The target was the protein component of ribonuclease P from a Chitinophagales bacterium, a protein that assists the enzyme's RNA in trimming precursor transfer RNAs. The chain modelled may be only one domain of it.

Target sequence: MSTNPSSHHFTFKKQDRLCRKKLIDELFQKGSSFFIYPFKVQYLKKKLELQAPAQLLISVPAKIFSRAVDRNRIKRLIREAYRLNKPLLYESLKSTNQNLLIAFIYTSKNIEPFELVKSKIILIIKTLTEINAVVRKNNQ

The binder was a 63-residue miniprotein, and its starting design served as the first reference.

Starting design: DIEEIIYKILYSPEFKKYFKKNKKKFKELFYKINGEPFDPKKLTPDILQKLFKEGGYVFKLPA

Backbone model:
């Protein structure tokens, strides 16, 4: 099996997931947000010693989708779109020596088609990359 | 709650800037969705969701 860099660029492994309660709490307490239908996106730039430059939490509310099979289907669509498109964001974060905590909160009452989800996640990633590029570096 | 988010967007400075910059495109999309000329009194959460779904719009939300 090749150690080709492509196998690391498009994966979605444990190091890419935001699951530590303290960090999740900080994300929602101190983070900023924007909306791109059907997502509310919460994010927080924070200098951390992470294996991956960003960590993502995907939230599909049980209040809206009571069946776990539907929530898991939506999460799989989001993860697939994210893993294929995250390299642009990861390159930006590495170049600025920054880390990013992210939550994608699904707000639609429908299971949207994959092409819609993909197009919106591409836009989210572009937006986060631009946010990272524009923010003036302050003294550490 | 998406309806709450949409109302926050509708009354935000960010939406005002978006509308001013994109007025023609917004009115054309409104006509396409509703079959009627743009009328601000007809901007409901359902119509706004359809508008936002069709477009690639990004709205910063207040803290």
């Amino acid at each position: 099996m090749s150690t080709n860099p492509s196998s690391h660029h498009f994966t979605f492994k444990k190091q890419d997931r935001l699951c530590r309660k303290k960090l999740i709490d900080e994300l929602f307490q101190k983070g900023s947000s924007f909306f791109i239908y059907p997502f509310k996106v919460q994010y927080l730039k924070k200098k951390l010693e992470l294996q991956a430059p960003a960590q993502l939490l995907i939230s599909v509310p049980a209040k809206i989708f009571s069946r776990a099979v539907d929530r898991n289907r939506i999460k799989r669509l989001i993860r697939e779109a994210y893993r294929l498109n995250k390299p642009l964001l990861y390159e930006s974060l590495k170049s600025t020596n920054q880390n990013l905590l992210i939550a994608f909160i699904y707000t639609s009452k429908n299971i949207e088609p994959f092409e819609l989800v993909k197009s919106k996640i591409i836009l989210i990633i572009k937006t986060l990359t631009e946010i990272n590029a524009v923010v003036r570096k302050n003294n550490q | 709650d998406i309806e709450e988010i949409i109302y926050k967007i509708l009354y935000s400075p960010e939406f005002k800037k978006y509308f001013k910059k994109n007025k023609k495109k917004f009115k054309e999309l409104f006509y396409k969705i509703n079959g009627e000329p743009f009328d601000p009194k007809k901007l409901t959460p359902d119509i706004l969701q359809k508008l936002f779904k069709e477009g690639g719009y990004v709205f910063k939300l207040p803290a």

The site on the target combined a strand (Ser33 to Ile36, with Lys40 and Tyr43 on strand residues nearby), loop residues Tyr37, Thr107, Lys109, Glu112 and Pro113, and a helical face carrying Leu116, Lys120, Leu123 and Thr127. It was largely greasy and aromatic, with charged residues around it. The starting binder met it with three segments. Helix 1 set Ile2, Ile5 and Ile9 against the target's Phe35. Helix 3 placed Gln49, Phe52 and Lys53 by the target's Tyr37. The C-terminal loop ran beside the target strand, where Phe59 and Leu61 formed backbone-to-backbone hydrogen bonds with Phe35 and Ser33. Both the complexes and the rankings described here were computed from models of binder and target together; nothing was measured in a laboratory.

The first mutant changed phenylalanine 52 to tryptophan, in helix 3. It scored far below the reference, which stayed as it was. Phe52 had rested on the target's Tyr37, and its backbone had hydrogen-bonded to Lys120. In the mutant, the model could not place residue 52 with confidence. The larger tryptophan ring was probably too bulky for the space that phenylalanine had filled.

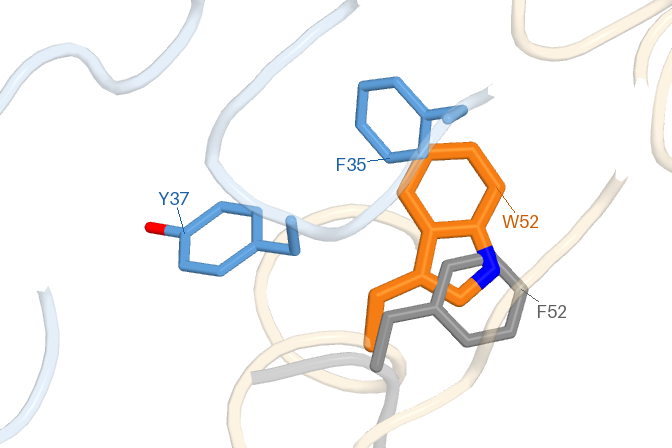
Phenylalanine 52 (gray) to tryptophan (orange) on the binder, with the target's Phe35 and Tyr37 in blue. Each close-up shows one of several predicted models, with close polar atoms joined by dashes; the text counts only contacts that most of the models share.

The next mutant carried two mutations, lysine 53 to arginine at the end of helix 3 and glycine 56 to aspartate in the loop that follows. It scored above the reference by a plain margin and replaced it. Residue 53 kept every contact it had: Tyr37 and Leu116 against its side chain, a salt bridge with the target's Glu112, and a backbone hydrogen bond to Lys120. Glycine 56 had only brushed Lys120 and Leu123, whereas aspartate 56 rested firmly on Leu123. That new contact may have contributed, but the two mutations were made together and the gain cannot be assigned to either.

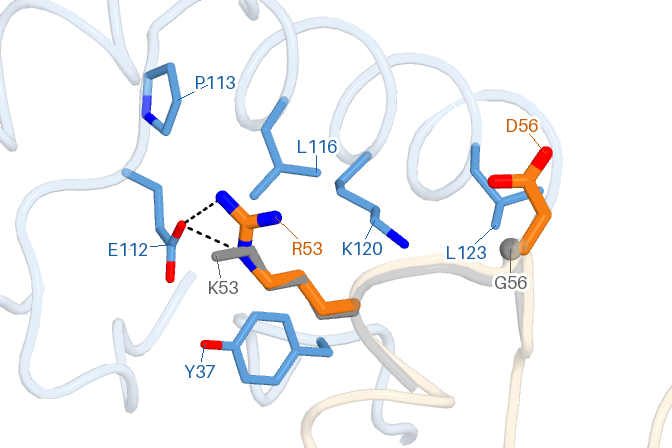
Lysine 53 to arginine and glycine 56 to aspartate, with the target's Tyr37, Glu112, Pro113, Leu116, Lys120 and Leu123.

Tyrosine 57 to leucine, in the same loop, came next. This mutant scored far above the reference and became the new one. The residue itself made only marginal contact with the target's Phe35, Ile36 and Leu123, before and after. The listed changes lay elsewhere: the binder's Glu3 gained a salt bridge with Lys109, Ile5 reached Thr107, and Phe52 moved from Tyr37 to Phe35. Leucine lacks tyrosine's polar hydroxyl, which may suit these greasy neighbors better, but the local contacts do not account for so large a gain.

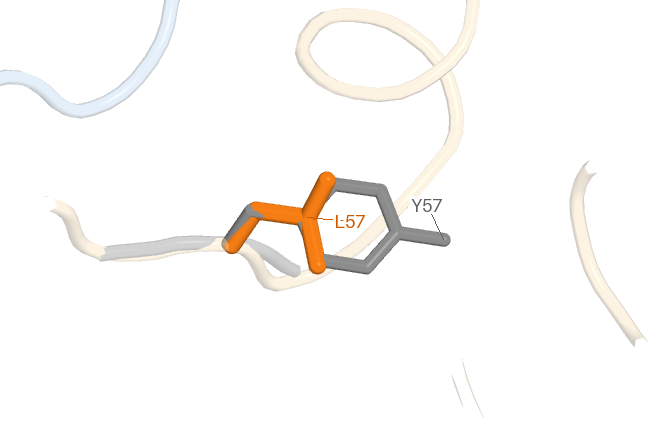
Tyrosine 57 to leucine on the binder, with no target residue close enough to be drawn.

A double mutant then combined leucine 57 to tryptophan with valine 58 to methionine. It scored far below the reference, so neither mutation was carried forward. Tryptophan 57 touched the target as lightly as leucine had. Methionine 58 still lay against Phe34 and Ile36 but exchanged Leu123 for Thr127. Helix 1 lost Glu3's salt bridge with Lys109 and the contacts of Ile5 with Thr107 and Ile6 with Phe35. The larger side chains may have crowded the loop, though the pair leaves open which one mattered more.

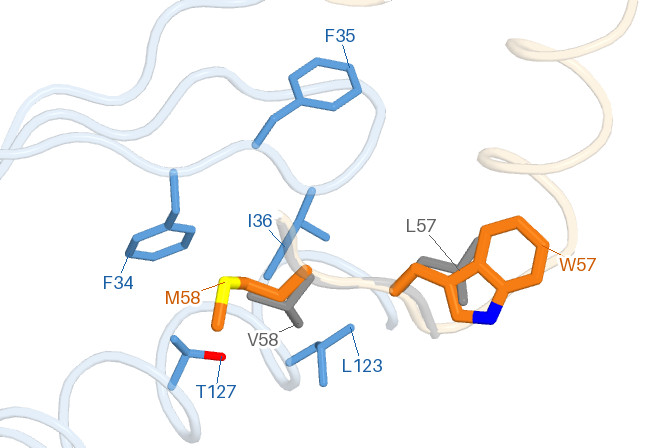
Leucine 57 to tryptophan and valine 58 to methionine, with the target's Phe34, Phe35, Ile36, Leu123 and Thr127.

Isoleucine 5 to glutamine, in helix 1, was paired with glycine 55 to glutamate, in the loop after helix 3. The mutant scored far below the reference, which was kept. Ile5 had covered Phe35 and Thr107; glutamine 5 hydrogen-bonded to Lys40 instead. Glutamate 55 preserved the backbone hydrogen bond to Lys120. Ile2 also came away from Phe35 and Tyr37, and the Glu3 salt bridge was lost, while Asp46 formed a new one with Lys109. Putting a polar side chain where a greasy one had covered an aromatic ring is a likely part of the cost, but glutamate 55 was not tested separately.

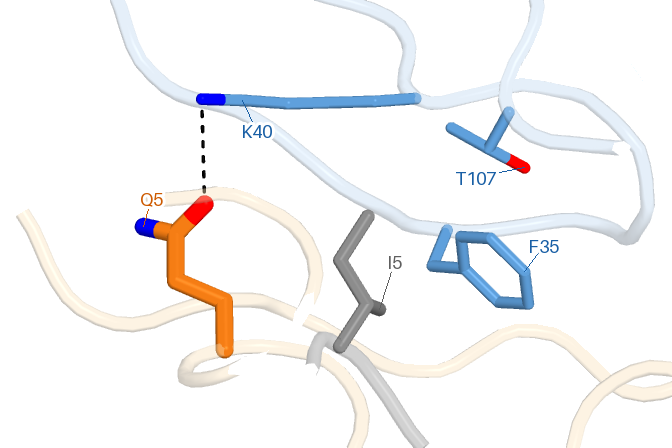
Isoleucine 5 to glutamine in helix 1 of the binder, with the target's Phe35, Lys40 and Thr107.

Glutamine 49 to lysine, in helix 3, was tested alone. The mutant scored level with the reference, and the reference was retained. Glutamine 49 had lain against the target's Tyr37, and lysine 49 did the same. Both side chains are long and polar, which probably explains why the exchange made so little difference.

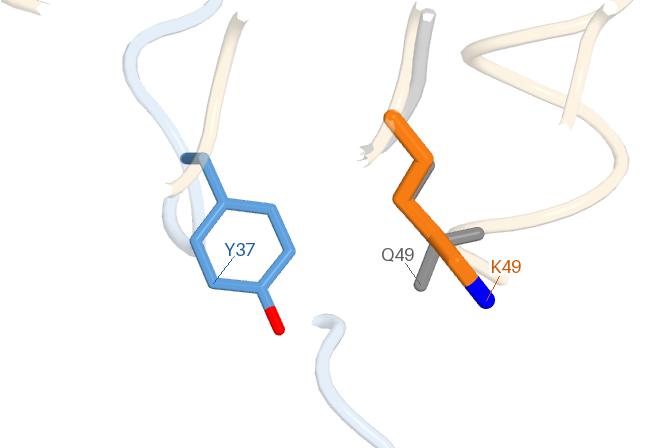
Glutamine 49 to lysine in helix 3 of the binder, with the target's Tyr37.

Proline 40 to isoleucine followed, in a loop of the binder. Its score was practically the same as the reference's, and the mutation was not adopted. Neither side chain had a lasting contact with the target, so there was little at the interface for the mutation to alter.

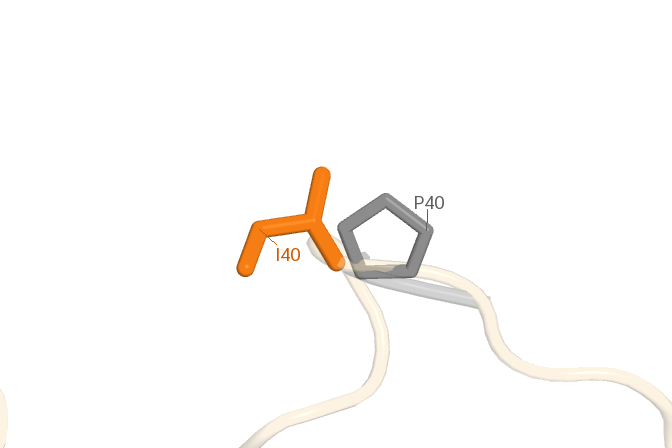
Proline 40 to isoleucine in a binder loop, with no target residue close enough to be drawn.

Two mutations in the C-terminal loop were then combined, phenylalanine 59 to leucine and leucine 61 to phenylalanine. The mutant scored plainly below the reference, which remained in place. Both backbone pairings survived, residue 59 with the target's Phe35 and residue 61 with Ser33. Phenylalanine 61 still covered Ser33, Phe34 and Phe35 but lost Lys40, and the neighboring Lys60 gained contact with Phe34. These modest shifts do not show which mutation was responsible.

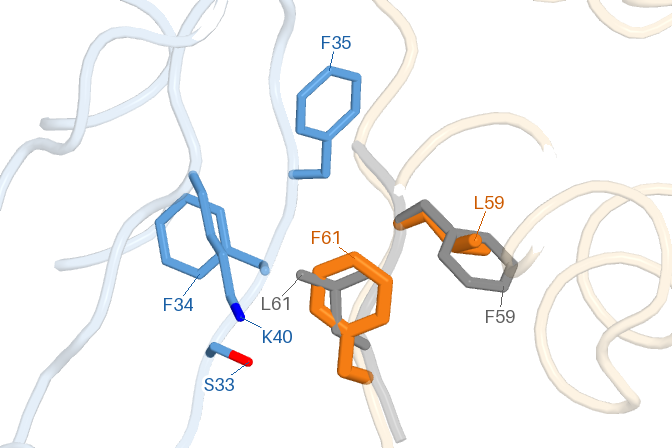
Phenylalanine 59 to leucine and leucine 61 to phenylalanine, with the target's Ser33, Phe34, Phe35 and Lys40.

The following mutant joined phenylalanine 52 to tyrosine with arginine 53 to serine. It scored far below the reference, and both original residues stayed. Phe52 had rested on Phe35, and Arg53 had combined contacts to Tyr37 and Leu116 with a salt bridge to Glu112; both had backbone hydrogen bonds to Lys120. Neither new residue could be placed confidently. Serine is short and uncharged, so it could not have replaced arginine's salt bridge, but the share of the loss due to tyrosine 52 is unknown.

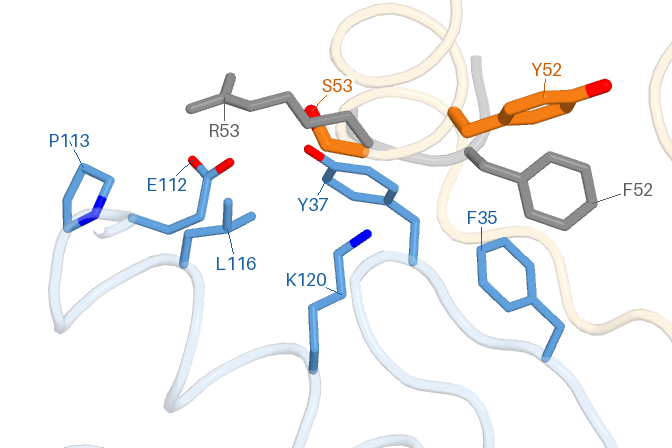
Phenylalanine 52 to tyrosine and arginine 53 to serine, with the target's Phe35, Tyr37, Glu112, Pro113, Leu116 and Lys120.

Arginine 53 to lysine was next paired with valine 58 to proline. Again the score fell far below the reference, which did not change. Lysine 53 reproduced all of arginine's contacts, including the salt bridge with Glu112. Proline 58 kept Ile36, lost Phe34 and Leu123, and picked up Thr127; Ile6 and Gln49 also lost their contacts with Phe35 and Tyr37. The contacts cast more suspicion on proline 58 than on lysine 53, without separating the two effects.

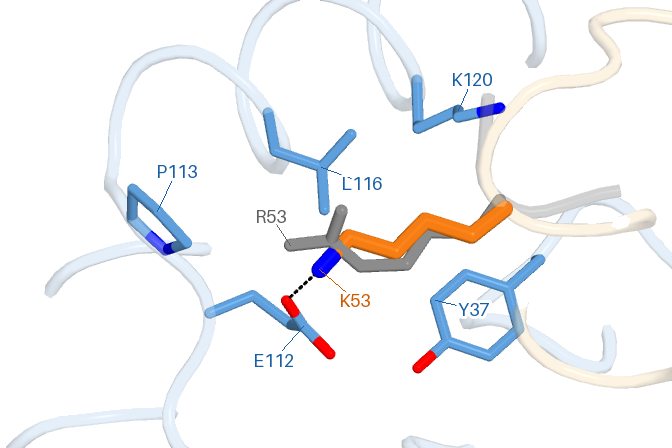
Arginine 53 to lysine in helix 3 of the binder, with the target's Tyr37, Glu112, Pro113, Leu116 and Lys120.

Glutamate 54 to isoleucine and aspartate 56 to threonine were made together. This mutant, too, scored far below the reference and was set aside. Residue 54 only grazed the target's Lys120 in either form, while threonine 56 had a weaker hold on Leu123 than aspartate had. In helix 1, Glu3 lost its salt bridge with Lys109, and Ile2 and Ile5 lost Tyr37 and Thr107. Both mutations removed a negative charge near Lys120, which may have mattered, though no salt bridge to that lysine had been modelled.

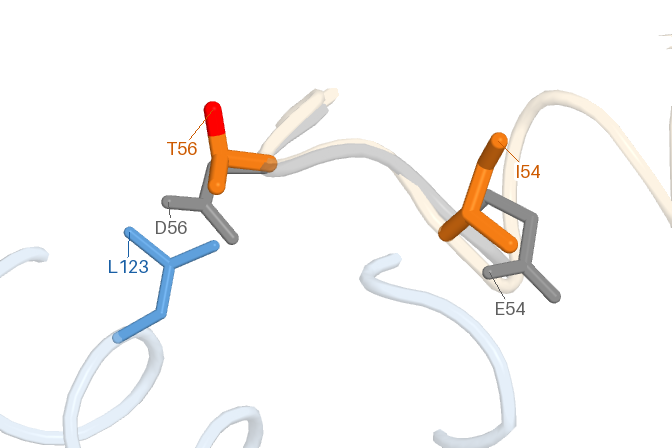
Glutamate 54 to isoleucine and aspartate 56 to threonine, with the target's Leu123.

Phenylalanine 59 to leucine was then tested on its own. It scored far below the reference, and phenylalanine was kept. The backbone pairing with Phe35 was unchanged, but Val58 lost its contact with Phe34. Leucine is smaller and not aromatic, so phenylalanine's ring probably helped support the loop, although the contacts show this only indirectly. The earlier pair with phenylalanine 61 had fallen less far, so that second mutation did not appear to deepen the loss.

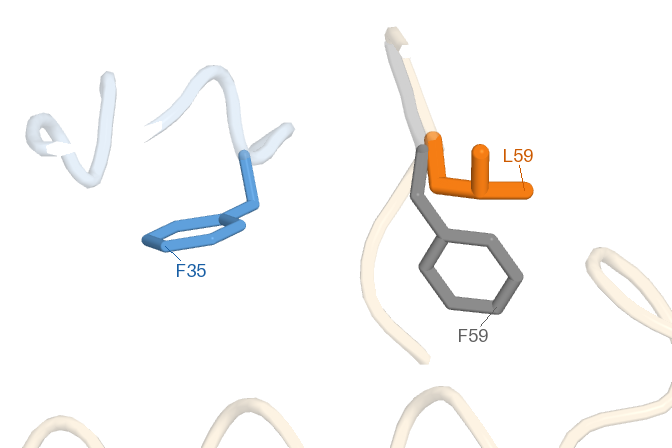
Phenylalanine 59 to leucine in the C-terminal loop, with the target's Phe35.

The next mutant combined arginine 53 to tryptophan with leucine 61 to threonine. It scored far below the reference, which stood. Arg53 had supplied the salt bridge with Glu112, and Leu61 had covered Ser33, Phe34, Phe35 and Lys40 while pairing with Ser33 through its backbone. Neither replacement was placed with confidence. Tryptophan carries no charge to offer Glu112, and threonine is smaller and more polar than leucine; either could have contributed to the loss.

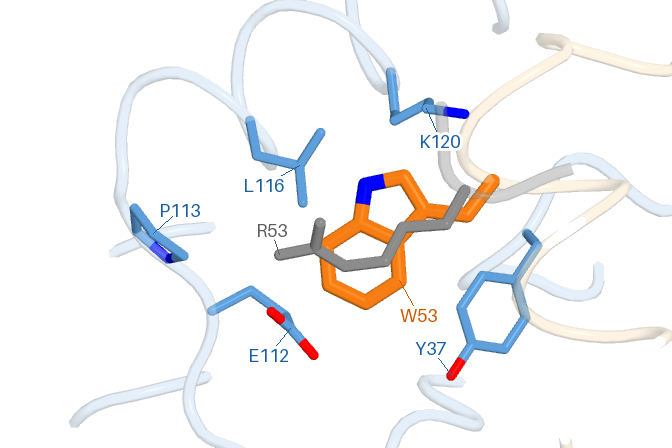
Arginine 53 to tryptophan in helix 3 of the binder, with the target's Tyr37, Glu112, Pro113, Leu116 and Lys120.

Lysine 8 to serine, in helix 1, gave a score about equal to the reference's, and the reference was left alone. Neither residue made a steady contact with the target, which fits the lack of any clear effect.

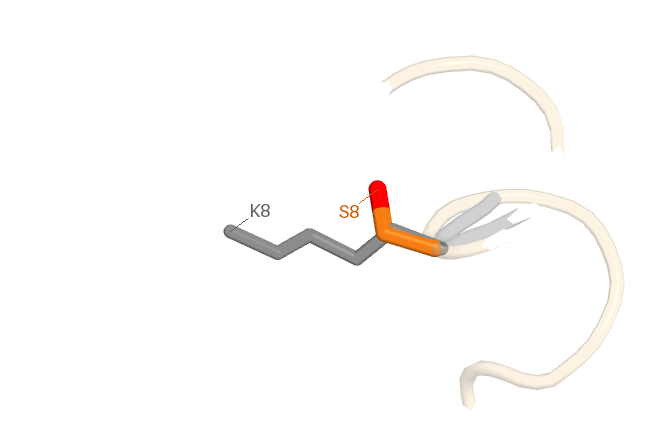
Lysine 8 to serine in helix 1 of the binder, with no target residue close enough to be drawn.

Isoleucine 9 to valine was combined with phenylalanine 59 to leucine. The mutant scored far below the reference and was not adopted. Ile9 had rested on Phe35, and the shorter valine lost that contact; Ile6 also left Phe35, and Val58 left Phe34. Leucine 59 kept its backbone pairing. Since that mutation alone had already brought a large drop, any added cost from valine 9 remains uncertain.

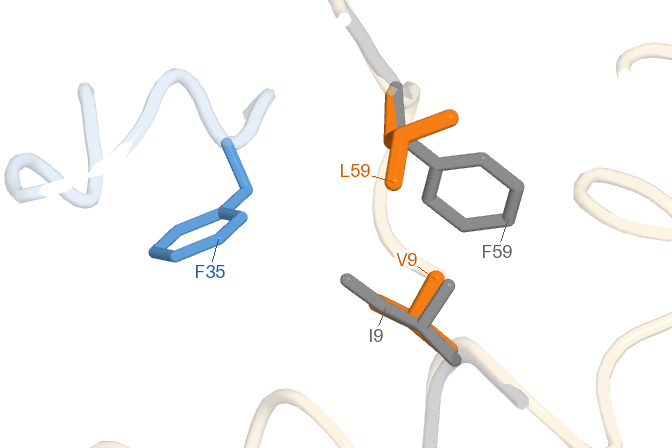
Isoleucine 9 to valine and phenylalanine 59 to leucine, with the target's Phe35.

Aspartate 56 to phenylalanine was also tested singly. It scored far below the reference, which again held. Phenylalanine 56 touched more of the target, adding Ser119 and Lys120 to Leu123, yet helix 1 lost the Glu3 salt bridge, Ile5's contact with Thr107 and Ile6's with Phe35. The loss of a negative charge near Lys120 may have contributed, and extra local contact evidently did not compensate.

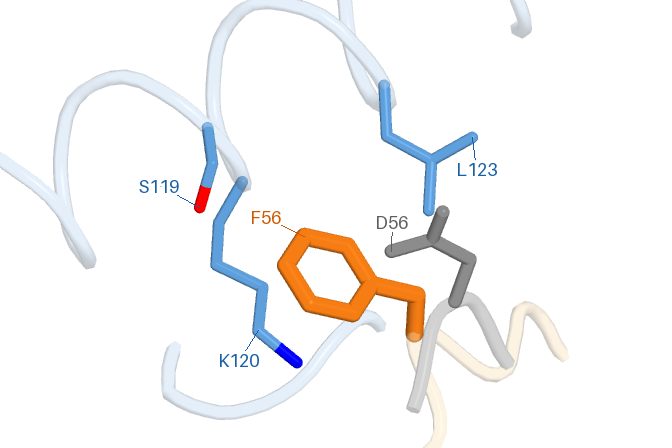
Aspartate 56 to phenylalanine in the loop after helix 3, with the target's Ser119, Lys120 and Leu123.

The best design overall was therefore the reference carrying arginine 53, aspartate 56 and leucine 57. It scored far above the starting design, and its interface was modelled with confidence.

Final design: DIEEIIYKILYSPEFKKYFKKNKKKFKELFYKINGEPFDPKKLTPDILQKLFREGDLVFKLPA

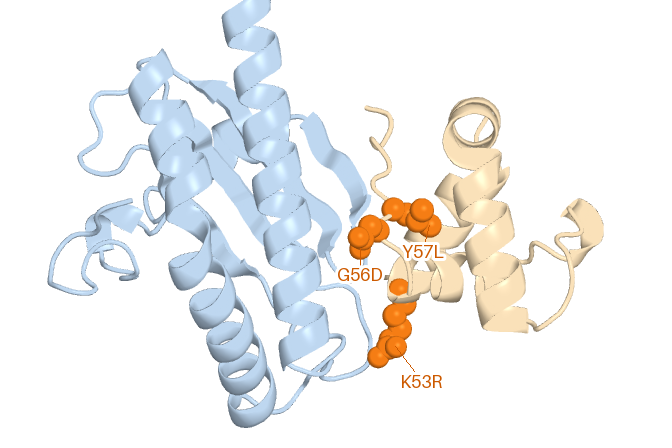
The whole final complex, with the target in pale blue, the binder in pale orange, and the side chains that differ from the start as orange spheres.

Taken together, the predictions favored a binder that covered the target's Phe35 with greasy side chains from helix 1. Isoleucines 2, 5, 6 and 9 did this in the final design, and Glu3 added a salt bridge with Lys109. Glutamine at 5 and valine at 9 appeared only in losing pairs, so the case against each is suggestive.

In helix 3, the predictions favored phenylalanine at 52, with tryptophan clearly disfavored and tyrosine doubtful. Position 53 called for a long, positively charged side chain to meet Glu112; arginine and lysine made the same contacts, and their ranking was never isolated. Position 49 accepted glutamine or lysine against Tyr37.

In the loop, aspartate was favored over phenylalanine at 56, and leucine over tyrosine at 57. Valine at 58 and leucine at 61 were the safer choices, although their replacements were tested only in pairs. Phenylalanine at 59 deserved to be kept, because its backbone pairing alone did not preserve the score. Positions 8 and 40, away from the interface, tolerated the single changes tried. The main things to avoid were oversized rings at 52 and 56, loss of the aromatic ring at 59, and, with less certainty, loss of the positive charge at 53 or polar replacements beneath the greasy contacts.